Researcher: The target is a thymidylate kinase from unclassified Nitrosomonadales, and the binder is an antibody Fv.

Target sequence: MNKPLFISLEGVDGAGKTTHIHFIEDYFRTKGLPFYMTREPGGTDLGEKLRLLLLHEEMDALTETMLMFAARCEHIQTIIKPKLDQGITVVSDRFTDATYAYQAGGKGVDARSIDVLKSLVQKDLDPDLTFLFDVPVEISIERLKDTRTMDKFEREEPIFHQSIRNAYLDLAQSFPQRFHVLNGTHAIEAIQDEIKLILDRRLG

Starting design: VH: QVQLQQSGTELKKPGASVKISCKATGYIFTWFPMEWIKQRPGHGLEWIGEIDPKNGKTNYNENFKGKATFTANTSSNTVYMQLSSLTSEDSAVYYCARYDIWPGFDYWGQGTLVTVSA VL: DIVMTQSQKFMSTSVGDRVSVTCKASQNIDGHLAWYQEKPGQSPKTLIYSAIYQASGVPDRFTGSASGTDFTLTITNVQSEDLAEYFCQQYYKLPLTFGGGTKLEIK

In silico complex, binder last:
Amino acid sequence: MNKPLFISLEGVDGAGKTTHIHFIEDYFRTKGLPFYMTREPGGTDLGEKLRLLLLHEEMDALTETMLMFAARCEHIQTIIKPKLDQGITVVSDRFTDATYAYQAGGKGVDARSIDVLKSLVQKDLDPDLTFLFDVPVEISIERLKDTRTMDKFEREEPIFHQSIRNAYLDLAQSFPQRFHVLNGTHAIEAIQDEIKLILDRRLG
Amino acid sequence: QVQLQQSGTELKKPGASVKISCKATGYIFTWFPMEWIKQRPGHGLEWIGEIDPKNGKTNYNENFKGKATFTANTSSNTVYMQLSSLTSEDSAVYYCARYDIWPGFDYWGQGTLVTVSA
Amino acid sequence: DIVMTQSQKFMSTSVGDRVSVTCKASQNIDGHLAWYQEKPGQSPKTLIYSAIYQASGVPDRFTGSASGTDFTLTITNVQSEDLAEYFCQQYYKLPLTFGGGTKLEIK
Repeated sequence: MNKPLFISLEGVDGAGKTTHIHFIEDYFRTKGLPFYMTREPGGTDLGEKLRLLLLHEEMDALTETMLMFAARCEHIQTIIKPKLDQGITVVSDRFTDATYAYQAGGKGVDARSIDVLKSLVQKDLDPDLTFLFDVPVEISIERLKDTRTMDKFEREEPIFHQSIRNAYLDLAQSFPQRFHVLNGTHAIEAIQDEIKLILDRRLG
Repeated sequence: QVQLQQSGTELKKPGASVKISCKATGYIFTWFPMEWIKQRPGHGLEWIGEIDPKNGKTNYNENFKGKATFTANTSSNTVYMQLSSLTSEDSAVYYCARYDIWPGFDYWGQGTLVTVSA
Repeated sequence: DIVMTQSQKFMSTSVGDRVSVTCKASQNIDGHLAWYQEKPGQSPKTLIYSAIYQASGVPDRFTGSASGTDFTLTITNVQSEDLAEYFCQQYYKLPLTFGGGTKLEIK
């Protein structure tokens, strides 16, 4: 089938997401399927500039949310939608679910405000498939403890990380046909076998 | 544009010290840690350590503790590395590089050659 | 310390070829790997970060891939200007460590 998928990857920092992003890249490359790997915030020249503001400036949580959606709007219009229209599967490291998790779940932004911005920016564009990499908070914090440099989100207290995890799990419960929750405490090979099985079913 | 301009070539005798500068332009100096890297022929690249110019915090590779000392001057957007008690093993090209969490070492200085000989 | 191993110190190839430079980490680095290019007489330049993403301004012919602790920089349609030494580096945990480098010769 030549219909592309829009795939998103989600999870708290320290959940092991990056390792499995590489596996997914390898899956599409070895299958010879057209694909494009991207990420948020960023993915475009403008989006990368907005990423620097998001990472380095203190700002109101609603302002932060609006900047995330500004970057997302540019990303959709110049990368995601054109690639999908060309029959190219898009794999995005984070998307709108991250805004619900971090800005609503973590920082208390009213989810209805996010709903309005989502409707404006992406209309009915949603991922066809979302892999959620989930670990208990104590494991994610331990994995981040000795990492080189923490960003402003990683420096937050354990309760912030728990709120984000809870928000992601609530999203997965609300959208069970789109979400696949992967237990990040399992062996890497076992998680990768699950990912391959899911992708084979959708693409095979 | 982001630019890291390092001080010029140094010729030193064993036992001396040297101070290398790295002046940053084109970005907000306090947003990014600055890294120091040593390159000797046949030994590849070796990370010396880093300084966060926002608060002056440093991390040193254990192999360079007591050898290298980092400082930063936020008024001049310049970081410094001092190497003490120079030996022939310190003869190398030294780079500064800016660290950004997602692209890693995204900009490098031009390098400073230090030669230690009797 | 996390050891980064580039087992091939030298490689030779021709313009138009496809070449792969490999790097192995001694333990899991969660994809926090960069590739640098050092051309003769120039300072290092970042090609790839997070193992698979191109840095700004890097030609599409440079790609990165990863499988566990094995990392690969692939150069397709090799150009004469790709004559350089290529280094991998982990930035997962301190101390930051580099591979020993791979010198690419091009005809």

How does it sit?

Modeller: Neither this design nor its mutants have been made or assayed; all structures and outcomes are computed. Numbering runs sequentially along each chain. VH Glu35 and Glu50 form salt bridges with target Arg148, and VH Asp100 forms one with Arg51. VH Trp31 rests on target Leu52, His56 and Glu57, and VH Trp102 on Arg39, Pro41 and Arg51. VL CDR-L2 covers target His22, Met37 and Thr38, while CDR-L3 follows the loop from Asp146 to Arg148.

Researcher: Taking the best design so far as the parent each time, does VL Leu94Asn bind more tightly or more loosely?

Modeller: More tightly, by prediction, so it becomes the parent. This CDR-L3 leucine only packs against target Arg148, whereas asparagine hydrogen-bonds to it, plausibly a better match for so polar a residue. Elsewhere, VH Trp31 gains target Leu53, and VL Asp30 loses its bond to the Thr19 backbone.

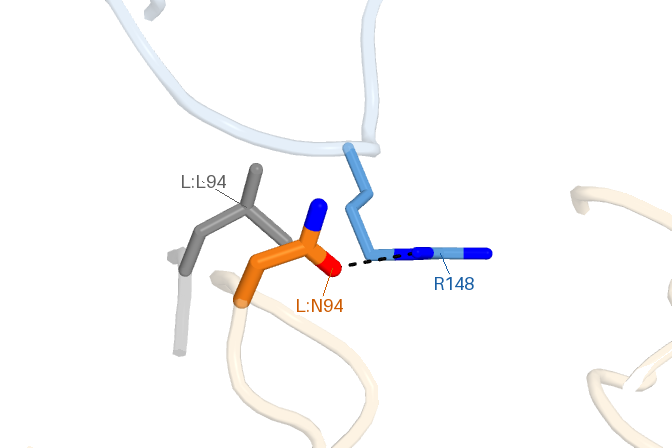
VL Leu94Asn beside target Arg148, with the old side chain gray, the new one orange and target residues blue. Here and below, any dashes link polar atoms that lie close in one sampled model; a bond that most other predictions lack is treated as absent in the text.

Researcher: Is the binder improved by VH Glu50Leu + Phe105Leu?

Modeller: It appears so in the model, and both changes stay. Leu50 in CDR-H2 gives up the salt bridge and only grazes target Arg148, while VL Asn94 now packs against that arginine. VH position 105 has no lasting target contact either way. The bridge seems dispensable, but the contacts don't explain the gain.

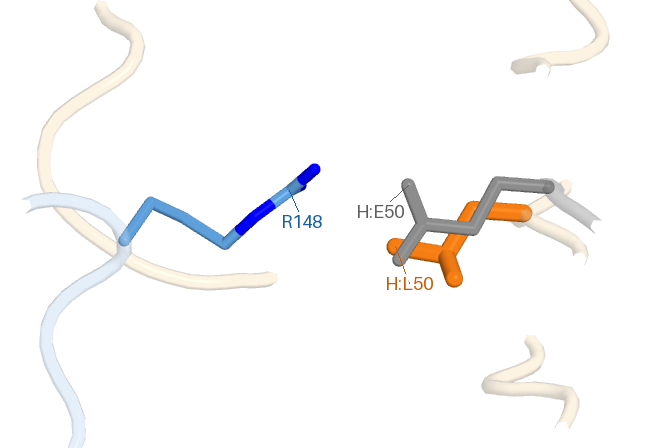
VH Glu50Leu near target Arg148.

Researcher: How does VH Trp31Met + Tyr99Pro + VL Lys93Gln affect binding?

Modeller: It sharply erodes predicted binding, so the parent stands. No reliable pose emerges. In the parent, VH Trp31 spans target Leu52, Leu53, His56 and Glu57, VH Tyr99 packs on Arg148 and bonds to its backbone, and VL Lys93 rests on Thr147. Disturbing any of these could be responsible.

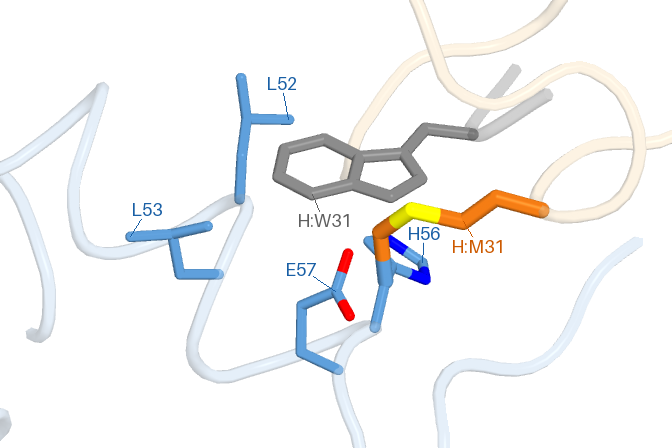
VH Trp31Met with target Leu52, Leu53, His56 and Glu57.

Researcher: Is VH Pro103Leu + VL Asp30Asn tighter or looser?

Modeller: Tighter, as computed, making this the new parent. VH position 103 still just brushes target Arg51. Asn30 in CDR-L1 keeps the hydrogen bond to Thr19, which evidently needs no charge. VL Tyr53 adds packing on target Arg39, but neither change can be credited alone.

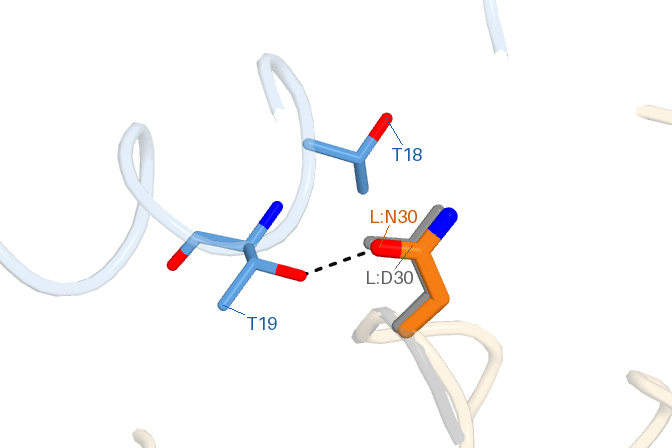
VL Asp30Asn beside target Thr18 and Thr19.

Researcher: Does VH Trp31Leu + VL Lys93Asp help?

Modeller: It appears not; predicted binding is far worse, and we keep the parent. The mutant finds no dependable pose. Leucine may be too small to replace the tryptophan across the target's Leu52 patch, and aspartate puts a negative charge where lysine packs on Thr147.

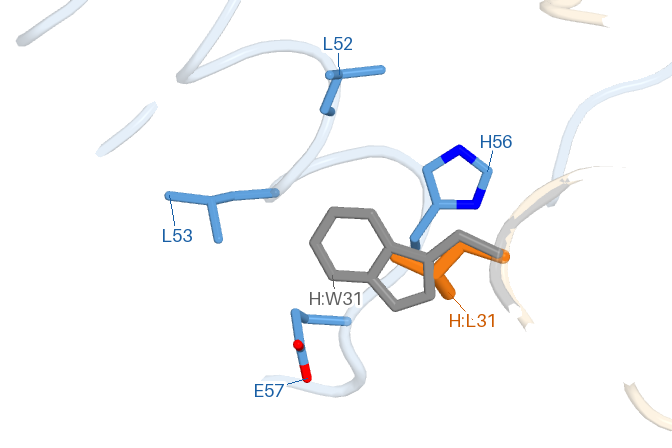
VH Trp31Leu laid onto the parent's pose, with target Leu52, Leu53, His56 and Glu57.

Researcher: What does VL Ser50Leu do?

Modeller: It leaves predicted binding about as is, so it isn't adopted. This CDR-L2 position loses its hydrogen bond to target Arg39 but keeps its backbone bond to His22. The serine hydroxyl seems to contribute little.

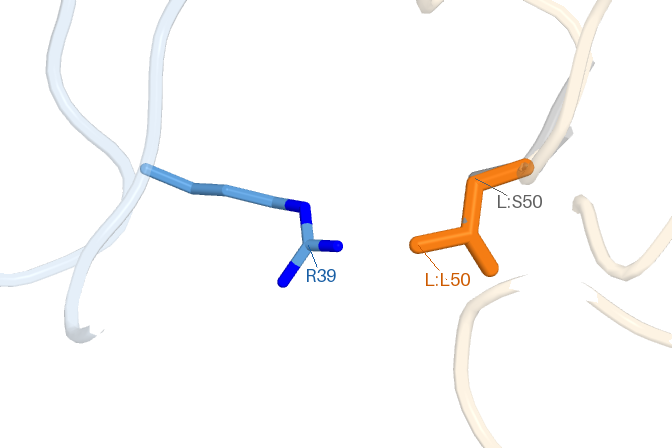
VL Ser50Leu near target Arg39.

Researcher: Does VH Ile101Leu + VL Ile52Val tighten or loosen binding?

Modeller: It is predicted to loosen it, and the parent stays. VH Leu101 reaches beyond target Asp151 to Leu55, Thr149 and Met150. The shorter VL Val52 keeps His22 but loses Glu25 and Met37. That loss may outweigh the added packing, though the changes aren't separated.

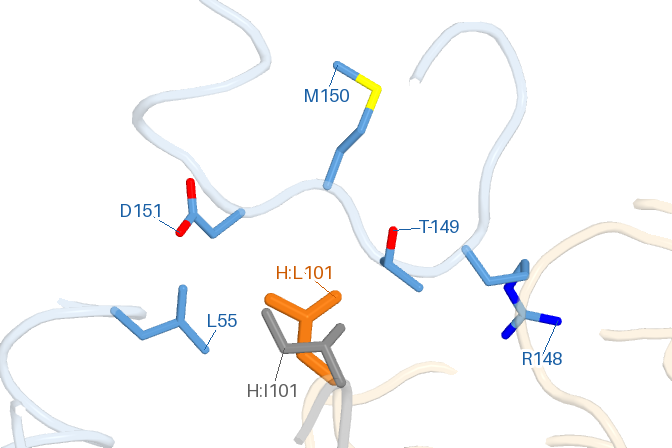
VH Ile101Leu among target Leu55, Arg148, Thr149, Met150 and Asp151.

Researcher: Is VH Tyr99Val + VL Ala51Val + Tyr92Arg an improvement?

Modeller: It appears not; modelled binding drops steeply, so all are discarded. There is no trustworthy pose. Both parent tyrosines hold the target's Arg148 loop, VL Tyr92 by packing on Thr147 and pairing backbones with Arg148. An arginine there might be repelled by nearby target arginines. VL Ala51 only skims His22, so its part is unclear.

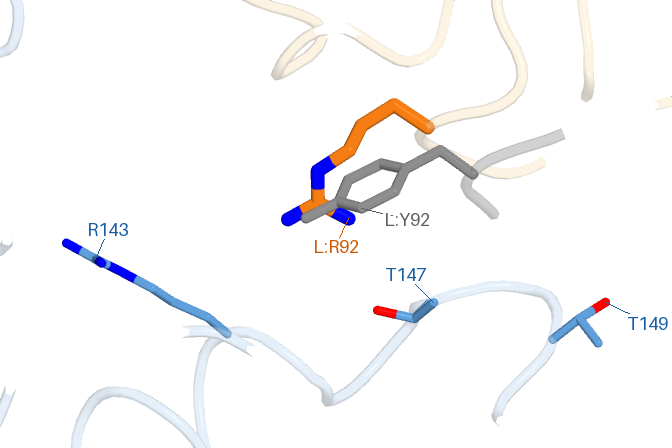
VL Tyr92Arg with target Arg143, Thr147 and Thr149.

Researcher: How does VL Tyr49Glu + Lys93Glu alter binding?

Modeller: It greatly weakens predicted binding, and the parent remains. Framework Glu49 turns a glancing contact with target Arg39 into a salt bridge, and VL Ser56 gains a bond to Asp45. However, VL Ser50 loses its His22 bond, and Glu93 leaves Thr147 to hover near Asp146, where like charges may repel.

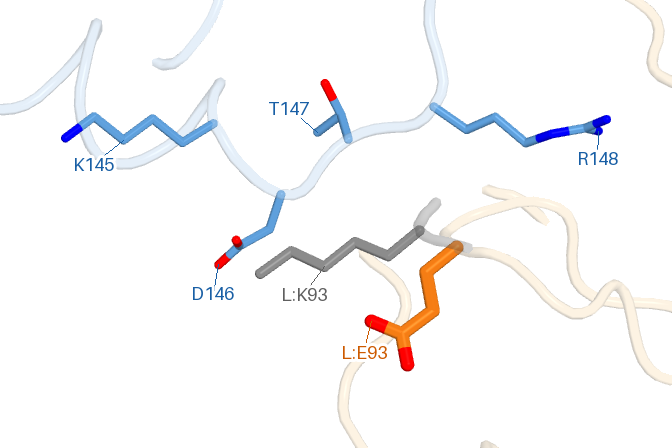
VL Lys93Glu beside target Lys145, Asp146, Thr147 and Arg148.

Researcher: Tighter or looser with VH Asp100Glu + Leu103Lys + VL Ser50Leu?

Modeller: Tighter, according to the model, and all three carry forward. In CDR-H3, the longer Glu100 keeps the bridge to target Arg51 and also packs on Leu52. Lys103 gains a bridge to Glu48, despite lying near the positive Arg51. VH Trp31 loses a backbone bond to His56. VL Leu50 again keeps His22 and drops Arg39; since it is neutral alone, the VH pair probably supplies the gain.

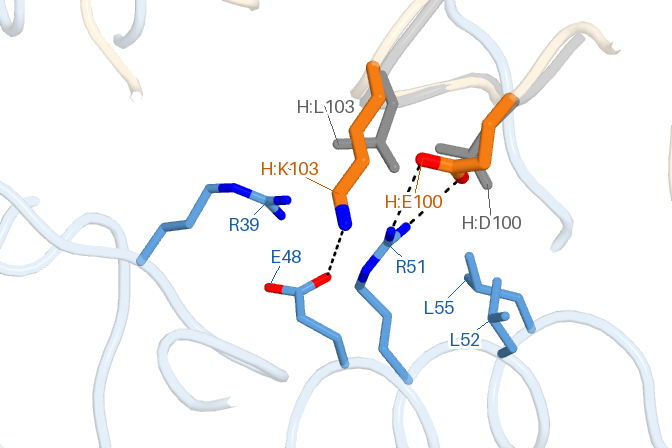
VH Asp100Glu + Leu103Lys with target Arg39, Glu48, Arg51, Leu52 and Leu55.

Researcher: Does VH Trp31Asn + VL Lys93Ser improve it?

Modeller: It appears not; computed binding worsens greatly, leaving the parent in place. No convincing pose forms. These small polar side chains probably cannot replace the packing on the target's Leu52 patch and Thr147. Every Trp31 mutant so far also changes Lys93, so their contributions remain entangled.

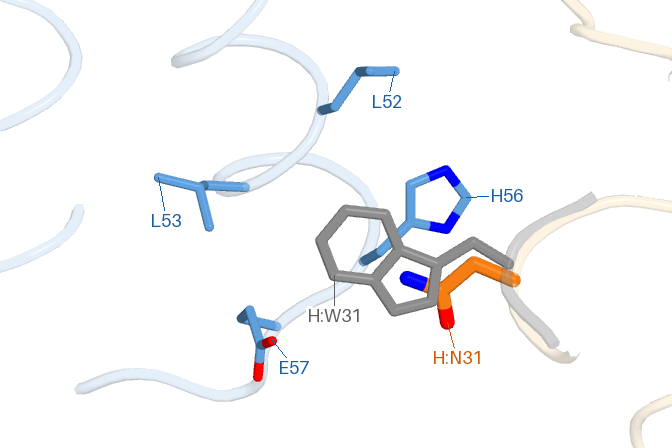
VH Trp31Asn laid onto the parent's pose, with target Leu52, Leu53, His56 and Glu57.

Researcher: What is the effect of VH Glu35Asp + Tyr99Met + VL Ile52Val?

Modeller: It erodes predicted binding, so none is kept. VH Asp35 still bridges to target Arg148, and VH Met99 packs there without the backbone bond. VL Val52 again loses Glu25 and Met37, making it a recurring suspect. Elsewhere, packing is gained on target Arg148 and Arg39, but contacts with Thr19, Thr149 and Met150 are lost.

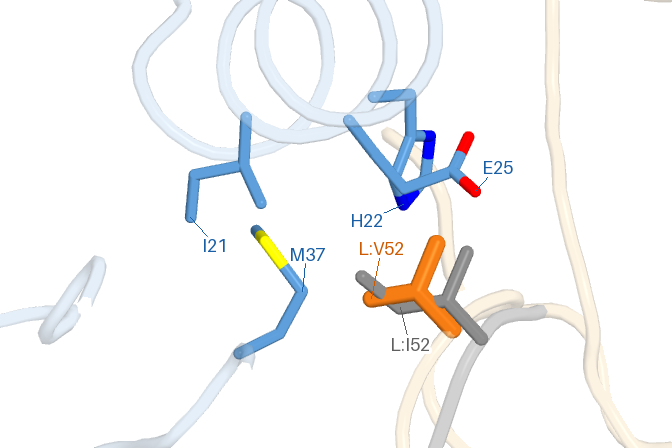
VL Ile52Val with target Ile21, His22, Glu25 and Met37.

Researcher: Does VH Trp102Glu + VL Tyr53Arg bind more tightly or more loosely?

Modeller: Far more loosely, by prediction, so the parent holds. VH Glu102 bridges to target Arg39 and Arg51, and VL Arg53 to Glu25. But the aromatic packing around Met37, Thr38, Arg39 and Pro41 goes, as do the bridges from VH Glu100 and Lys103. Exposed charge pairs seem a poor substitute for rings covering this surface.

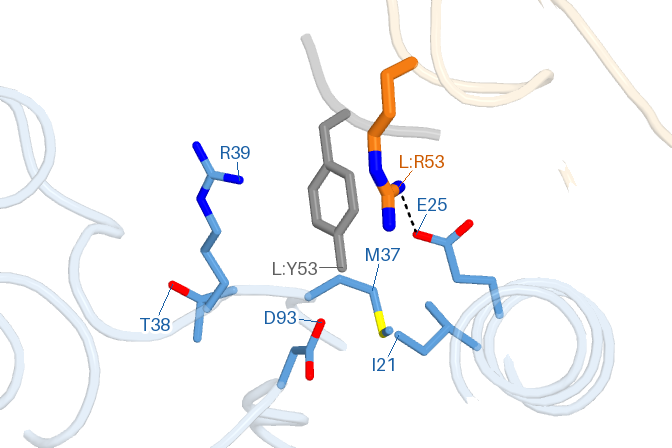
VL Tyr53Arg with target Ile21, Glu25, Met37, Thr38, Arg39 and Asp93.

Researcher: Is the parent improved by VH Tyr99Trp + VL Ser56Gly?

Modeller: It appears not; predicted binding hardly moves, and the parent is retained. VH Trp99 packs on target Arg148 without the backbone bond, and VL Gly56 gives up a faint touch on Asp45. A large ring at VH 99 may be enough.

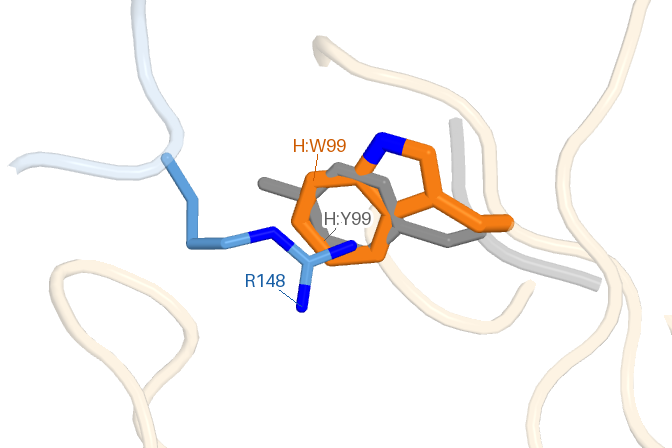
VH Tyr99Trp against target Arg148.

Researcher: What does VH Phe32Tyr + VL Gly31Ala do to binding?

Modeller: It severely erodes predicted binding, so neither is kept. VH Tyr32 loses the phenylalanine's packing on target Leu52, VL Ala31 now presses on His22, and VH Lys103 loses Glu48. The added hydroxyl or methyl may disturb a close fit, though the contacts don't fully explain so large a drop.

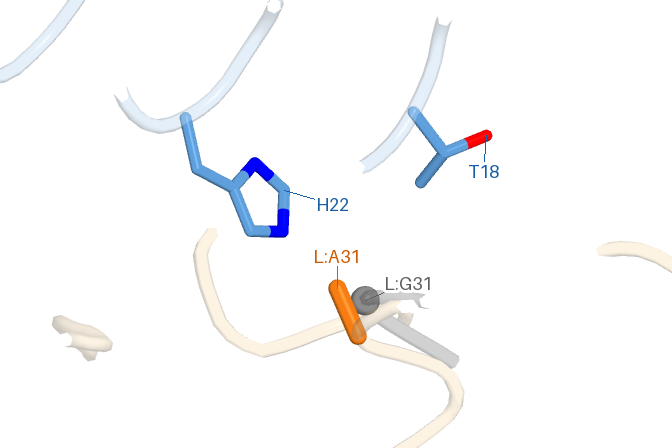
VL Gly31Ala beside target Thr18 and His22.

Researcher: Which design is best overall?

Modeller: The current parent, with VH Glu50Leu + Asp100Glu + Pro103Lys + Phe105Leu and VL Asp30Asn + Ser50Leu + Leu94Asn. It is predicted to bind far better than the start, with a confidently modelled interface.

Final sequence: VH: QVQLQQSGTELKKPGASVKISCKATGYIFTWFPMEWIKQRPGHGLEWIGLIDPKNGKTNYNENFKGKATFTANTSSNTVYMQLSSLTSEDSAVYYCARYEIWKGLDYWGQGTLVTVSA VL: DIVMTQSQKFMSTSVGDRVSVTCKASQNINGHLAWYQEKPGQSPKTLIYLAIYQASGVPDRFTGSASGTDFTLTITNVQSEDLAEYFCQQYYKNPLTFGGGTKLEIK

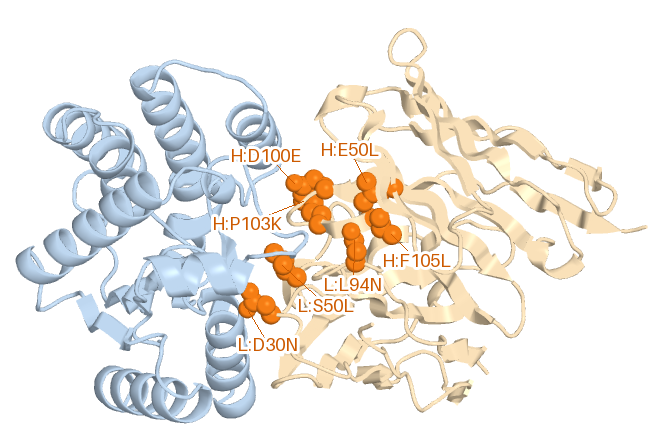
The final complex, with the target pale blue, the binder pale orange and side chains that differ from the start as orange spheres.

Researcher: What does this target want from a binder?

Modeller: Around target Arg148, the predictions favor an acid at VH 35, a large aromatic at VH 99, and Tyr92, Lys93 and Asn94 in VL, with no need for an acid at VH 50. Along the helix from Glu48 to His56, they favor VH Trp31 and Phe32 for packing, with Glu100 and Lys103 for charge pairing. From Met37 to Pro41 they favor the rings of VH Trp102 and VL Tyr53, and near His22, the full reach of VL Ile52.

They argue against trading those rings for salt bridges, shrinking VH Trp31 or VL Ile52, putting an acid at VL 93, or enlarging VH Phe32 and VL Gly31 together. Most of these preferences come from combined changes, so the support is firmer for each group than for any one position.